Client: The target is a putative transcriptional regulator from Bacillales, or perhaps one domain of it: MSAPAHKYDVFQAIADPTRRQLLELLGDQELSVTAISSHFPMTRTAVSKHLRILTEAGLLTERKVGRETRYRLKADPLLELKKWLEYYERFWENKLSALKRYVEAEDKAVEERGR

The starting binder is a nanobody: EVQLQASGGGLVQAGGSLRLSCAASGRTSSILATAWFRQAPGKEREFVTAILGLTGLRSYTDSVKGRFTISRDNAKNTVYLEMNSLKPEDTAVYYCATRVSFKGIRIDSVEAYDYWGQGTQVTVSS

The two are predicted to dock like this:
Amino acid sequence: MSAPAHKYDVFQAIADPTRRQLLELLGDQELSVTAISSHFPMTRTAVSKHLRILTEAGLLTERKVGRETRYRLKADPLLELKKWLEYYERFWENKLSALKRYVEAEDKAVEERGR
Amino acid sequence: EVQLQASGGGLVQAGGSLRLSCAASGRTSSILATAWFRQAPGKEREFVTAILGLTGLRSYTDSVKGRFTISRDNAKNTVYLEMNSLKPEDTAVYYCATRVSFKGIRIDSVEAYDYWGQGTQVTVSS
């Protein structure tokens, strides 16, 4: 029995450094497995395995062109990562926001003294 | 906008080495990729290598794999090309270029790049 491979969450999919490189390489390009593989020091089979994982996480779309399959980034699932990071943003945003407010208040005080 | 200064070219014997530098200034935070292209006399400008801005993925044209290494020093906003085991066929003007926008164009295409440095001549004698 094959494991149900229909669900890879986006966090699992991007945990691997190679898959993060694959996503950046694709960016706004549409590439075949052969074209993608030319950028990596691994077999075409290894690249295809990574592409399958990314596709099953919803991060890629496939399009058949003749005998080739071409892949393109689908960024929609990355919104889950954005929302996840936004929850944790408070741990450093408050420090940056406080610094920003201090700088802005200092600039305003200088302007008022110059009147 | 981004300004690029390429340097480090010269004359070297076959089998020798050179290190090229591409120093970037201006809005360097916008750089999505940096690449080296080269142009031999009478030929079109051809892709040599690129380094992607987010992950640092390095890509090389087949003829230079194992001999050339691209690297980046973010503190200096400088990309380097280490060229080893040089061959007369590597003789060309080398250009660095940066990509700052997505265009739907492959990273090994001249049209993918927005800003270009002045060329630096590399001459490999037999």

Where do they meet?

Consultant: Every structure and binding effect here is computed, not measured. Numbering runs sequentially along each chain, without an antibody scheme. The binder's CDR2 loop lies against the target's helical residues R20, Q21, E24, L25 and H39, plus nearby F40. CDR3 reaches H39 and a target loop carrying D28 and L31. Each step is compared with the baseline, the best design so far.

Client: Would the binder substitutions L52->G and L54->I, both in CDR2, be worth keeping?

Consultant: No, predicted binding falls sharply, with no reliable pose. L52 rests against the target's E24 and L25, while L54 touches E24 and hydrogen-bonds to it through the backbone. Glycine removes a side chain and isoleucine branches near the backbone, so either could unsettle this patch.

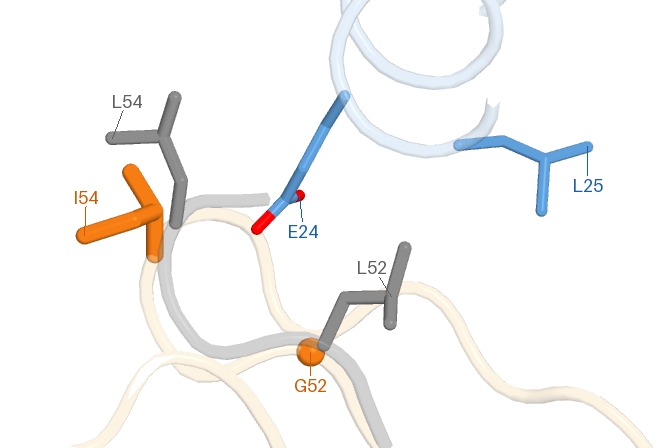
L52->G and L54->I overlaid on the baseline pose near target E24 and L25, with old side chains gray, new ones orange and target residues blue. In every panel, a dashed line is a polar contact in that particular model; only those that persist from model to model count as bonds in the text.

Client: How does L57->P, also in CDR2, stack up against the baseline?

Consultant: Far behind in predicted binding, and its placement is uncertain. L57 nestles among the target's Q21, L25 and F40. Proline probably lacks the reach to fill that largely hydrophobic spot, and it also constrains the backbone.

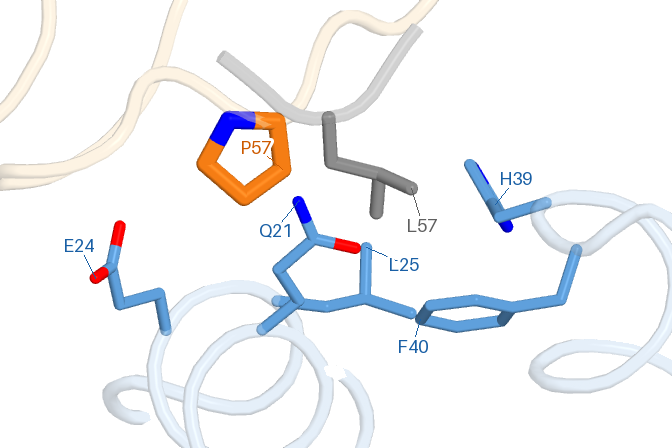
L57->P beside target Q21, L25, H39 and F40.

Client: Characterise the effect of G53->Y in that loop.

Consultant: Neutral in the prediction, so glycine stays. Either residue makes a backbone hydrogen bond to target E24, and the ring adds no contact of its own. Binder F102 picks up target G27, to no evident benefit.

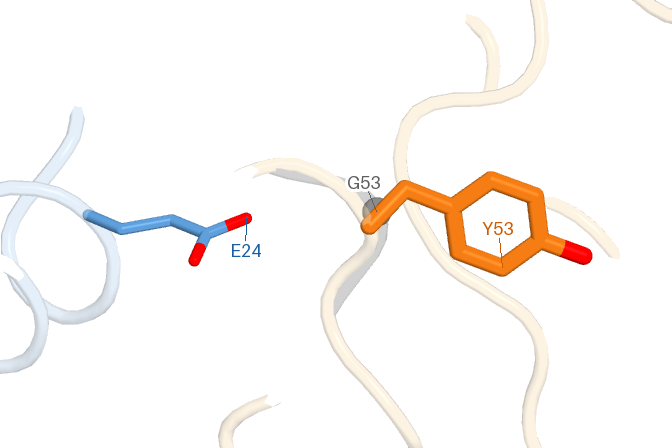
G53->Y beside target E24.

Client: Are L54->H and G56->N in CDR2, with I105->N in CDR3, worth adopting?

Consultant: No, modelled binding declines steeply and no convincing pose emerges. In the baseline, G56 only grazes target E24, and I105 target Q29. L54 holds E24 more closely, making its replacement a suspect, but the three effects can't be separated.

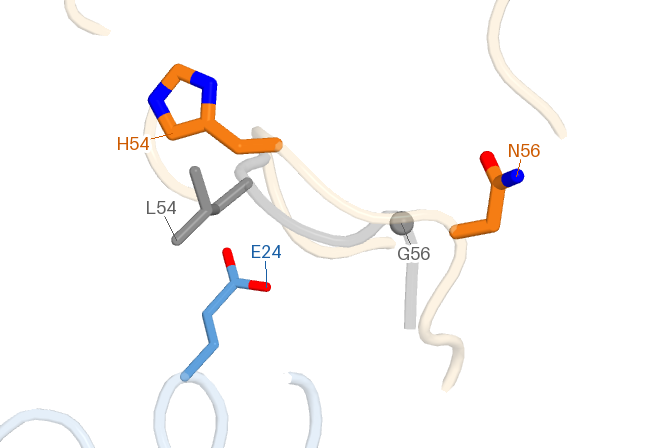
L54->H and G56->N overlaid on the baseline pose near target E24.

Client: Where does L52->Q with G53->N stand?

Consultant: Predicted binding is far behind, without a dependable pose. Position 53 has already accepted tyrosine, so I suspect the polar glutamine suits target L25 poorly, though asparagine could contribute.

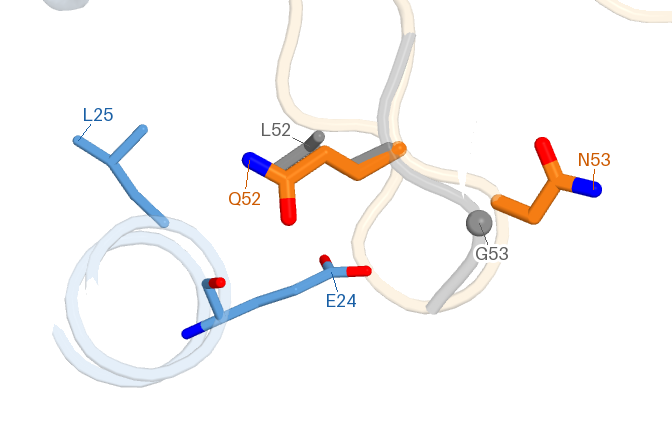
L52->Q and G53->N overlaid on the baseline pose near target E24 and L25.

Client: What is the effect of L32->F in CDR1, L57->Y in CDR2 and R106->S in CDR3?

Consultant: Strongly unfavourable in the model, which cannot place the binder confidently. L32 only brushes target E24, but R106 leans on target L31, which serine may not reach. Tyrosine might also crowd the space L57 occupies. No single cause is isolated.

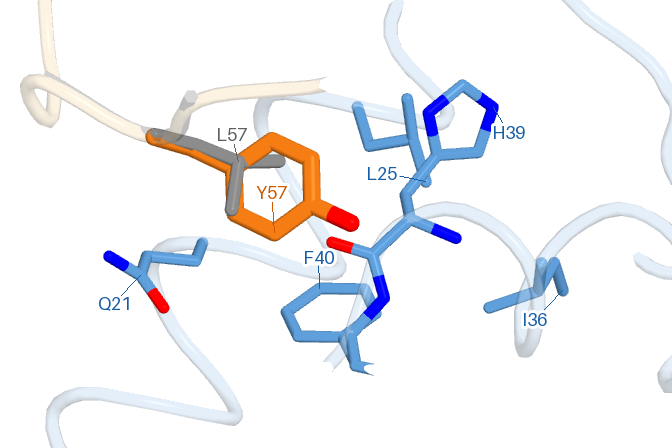
L57->Y overlaid on the baseline pose among target Q21, L25, I36, H39 and F40.

Client: Would L57->V alone be worth keeping?

Consultant: No, expected binding drops sharply and the pose is unreliable. Valine is hydrophobic but shorter than leucine. Together with the proline result, this suggests that reach and shape matter against target Q21, L25 and F40.

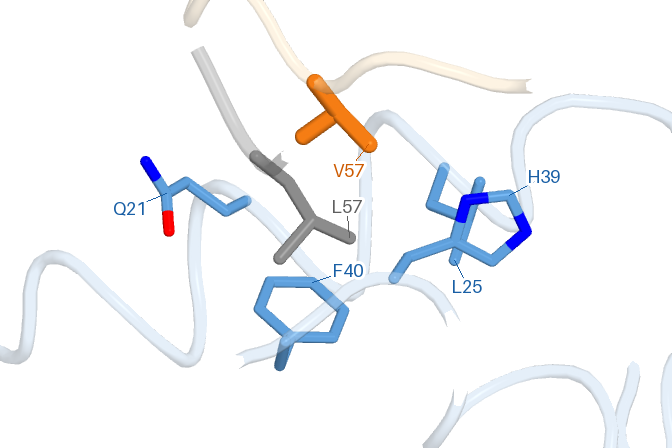
L57->V beside target Q21, L25, H39 and F40.

Client: How does I105->K in CDR3 compare?

Consultant: It is ahead on predicted binding and becomes the baseline. Like isoleucine, lysine merely skims target Q29. Binder F102 gains target G27, but that also happens with G53->Y, so the contacts don't explain the improvement. A positive charge may suit the neighbourhood of the target's acidic D28.

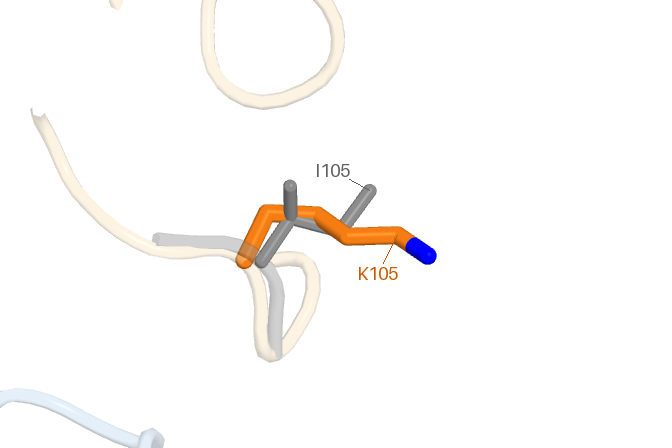
I105->K, with no target residue close enough to be drawn.

Client: Characterise K103->N, in the same loop.

Consultant: Computed binding is essentially unaltered, and K103 stays. Both residues hydrogen-bond to target D28 through the backbone, which probably makes the side chain less important.

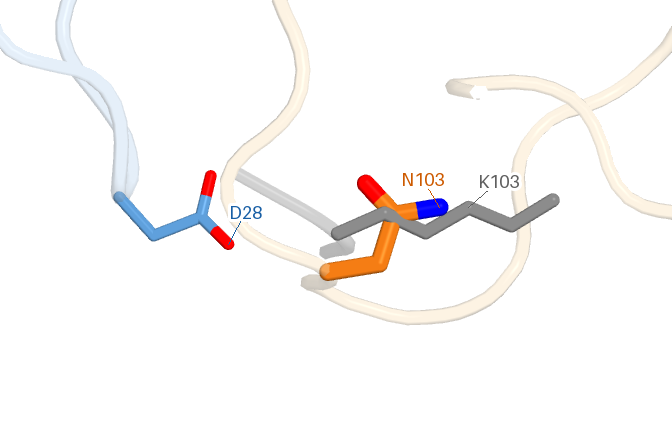
K103->N beside target D28.

Client: Should we adopt G53->A in CDR2 with F102->R and D108->T in CDR3?

Consultant: Yes, predicted binding improves, and all three enter the baseline. A53 retains the backbone bond to target E24. R102 stays against target D28 but gives up G27, while T108 lightly touches target H39, where aspartate had no steady contact. Adding a positive charge and removing a negative one plausibly suits this acidic site, but no substitution can be credited individually.

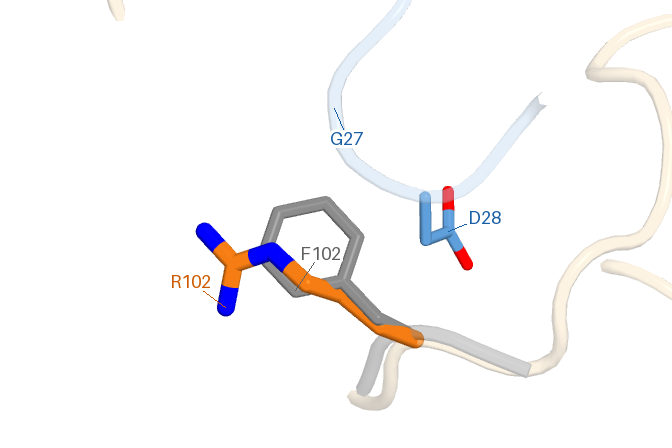
F102->R beside target G27 and D28.

Client: How does L57->S with G104->R, in CDR2 and CDR3, stack up?

Consultant: Far behind in the prediction, with no trustworthy pose. Small, polar serine is unlikely to replace leucine against target L25 and F40. G104 makes a backbone bond to target D28, and arginine might distort the loop there. Either could be responsible.

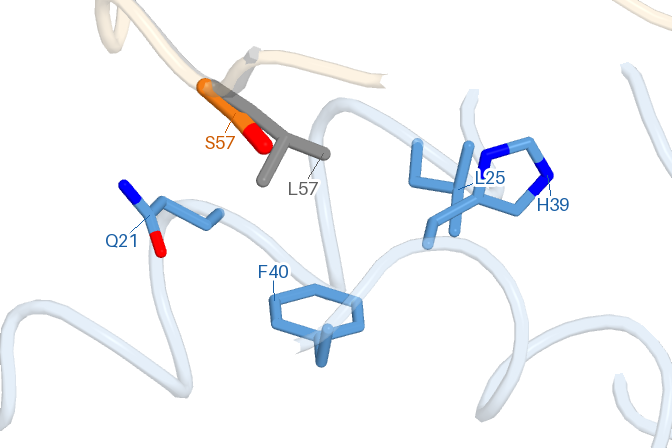
L57->S overlaid on the baseline pose near target Q21, L25, H39 and F40.

Client: What is the effect of R99->K and I107->L, both in CDR3?

Consultant: Favourable for modelled binding, so both join the baseline. K99 preserves the salt bridge to target D28. L107 keeps isoleucine's contact with target H39 and adds a backbone hydrogen bond to target Q29, although positions 57 and 107 both lose touch with target L25. The loop may settle better, with the new bond outweighing the lost packing.

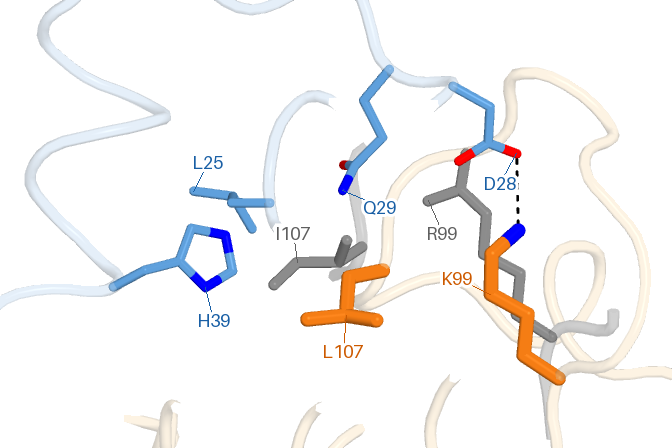
I107->L and R99->K near target L25, D28, Q29 and H39.

Client: Would S59->G in CDR2 with L107->Q be worth keeping?

Consultant: No, predicted binding deteriorates greatly and the pose becomes uncertain. Both original residues hold target H39. Glycine removes the hydroxyl available for hydrogen bonding, and glutamine makes a hydrophobic contact polar, so that histidine may lose support from both loops.

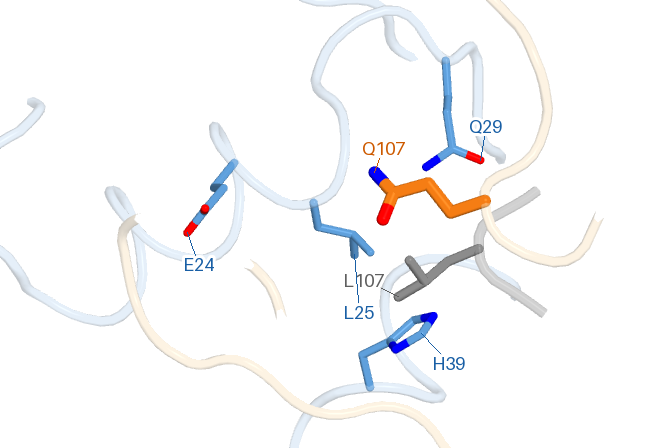
L107->Q near target E24, L25, Q29 and H39.

Client: How does K99->R with K105->L compare?

Consultant: Behind on expected binding, so both lysines stay. R99 still forms the salt bridge with target D28, but position 105 loses its charge and its faint contact with D28. Binder L57 regains target L25, while L107 loses its bond to target Q29. The lost charge or the lost bond could account for the decline.

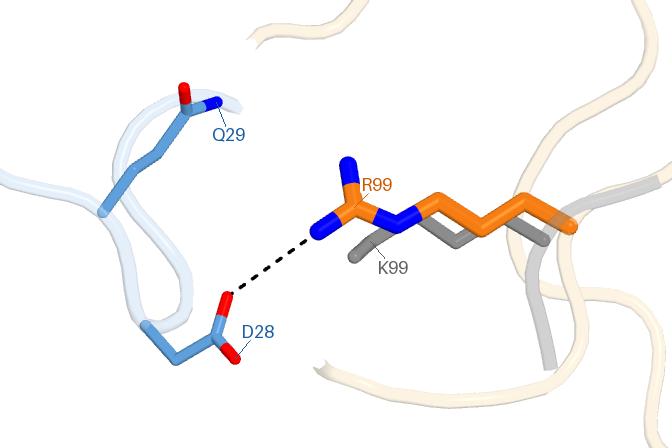
K99->R near target D28 and Q29.

Client: Characterise K99->R, K105->R and L107->I together.

Consultant: Unfavourable in the prediction, leaving the baseline unchanged. The salt bridge to target D28 persists, and I107 and L57 both touch target L25 again, but the backbone bond to target Q29 disappears. Position 105 remains positive, so charge alone seems insufficient. As in the previous step, R99 accompanies the loss of that bond, though it is never changed alone.

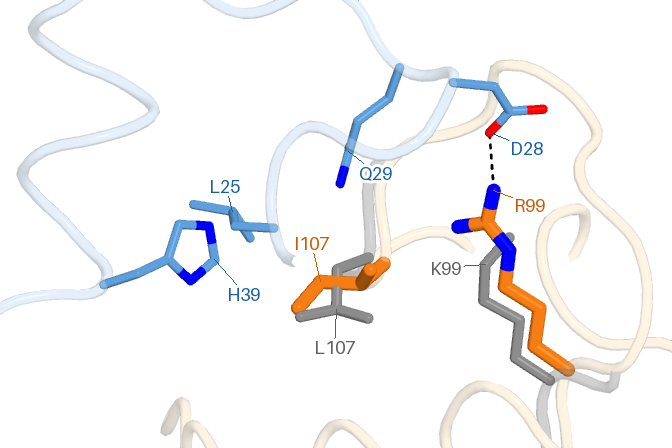
L107->I and K99->R near target L25, D28, Q29 and H39.

Client: Is S59->Y worth adopting?

Consultant: No, computed binding falls a long way. Tyrosine still lies against target H39 but loses serine's hydrogen bond. Binder L107 also leaves H39 and packs against target Q29, while L57 regains target L25. The bulky ring probably disrupts a fit that needs a small polar residue.

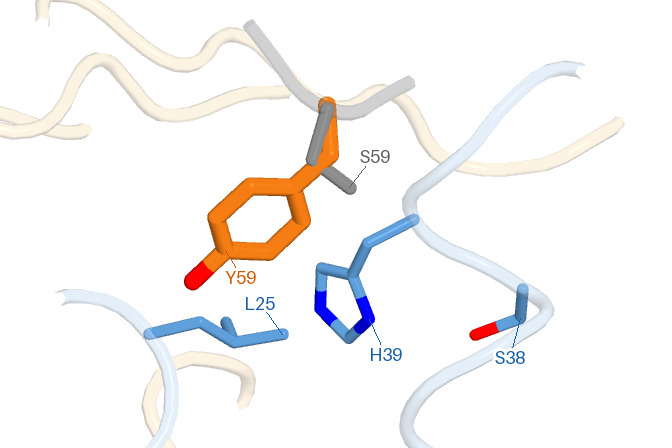
S59->Y near target L25, S38 and H39.

Client: Which design is best overall?

Consultant: The one carrying G53->A, R99->K, F102->R, I105->K, I107->L and D108->T. Its predicted binding is far better than the starting design's, with moderate confidence in the interface. Its sequence is: EVQLQASGGGLVQAGGSLRLSCAASGRTSSILATAWFRQAPGKEREFVTAILALTGLRSYTDSVKGRFTISRDNAKNTVYLEMNSLKPEDTAVYYCATKVSRKGKRLTSVEAYDYWGQGTQVTVSS

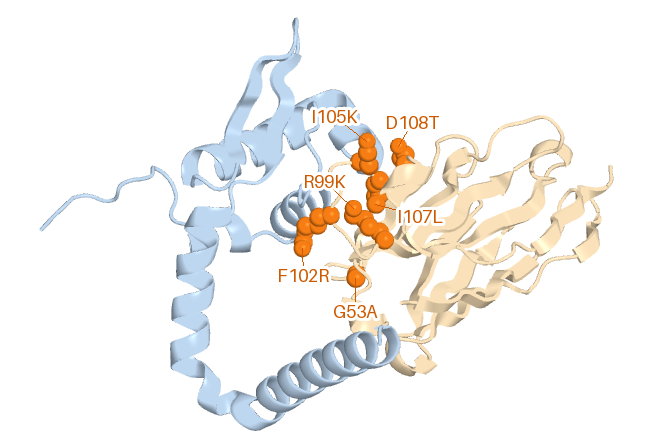
The whole final complex, with the target pale blue, the binder pale orange and side chains that differ from the start as orange spheres.

Client: What does this target want from a binder?

Consultant: The predictions favour preserving CDR2's leucines: L52 against target E24 and L25, L54 against E24, and L57 against Q21 and F40. The evidence is clearest at 57, as the others change only in combinations. Binder residues 53 to 55 hydrogen-bond to E24, with side-chain freedom at 53, though T55 is never varied. Target H39 appears to want a small hydrogen-bonding serine at 59 and a hydrophobic partner at 107.

In CDR3, the predictions favour positive residues around target D28, with K99 forming the salt bridge, R102 and K105 nearby, and backbone bonds from 103 and 104. They favour K99 paired with L107, whose backbone reaches target Q29. On this evidence, avoid shortening L57, adding bulk at 59, or making the interface leucines polar.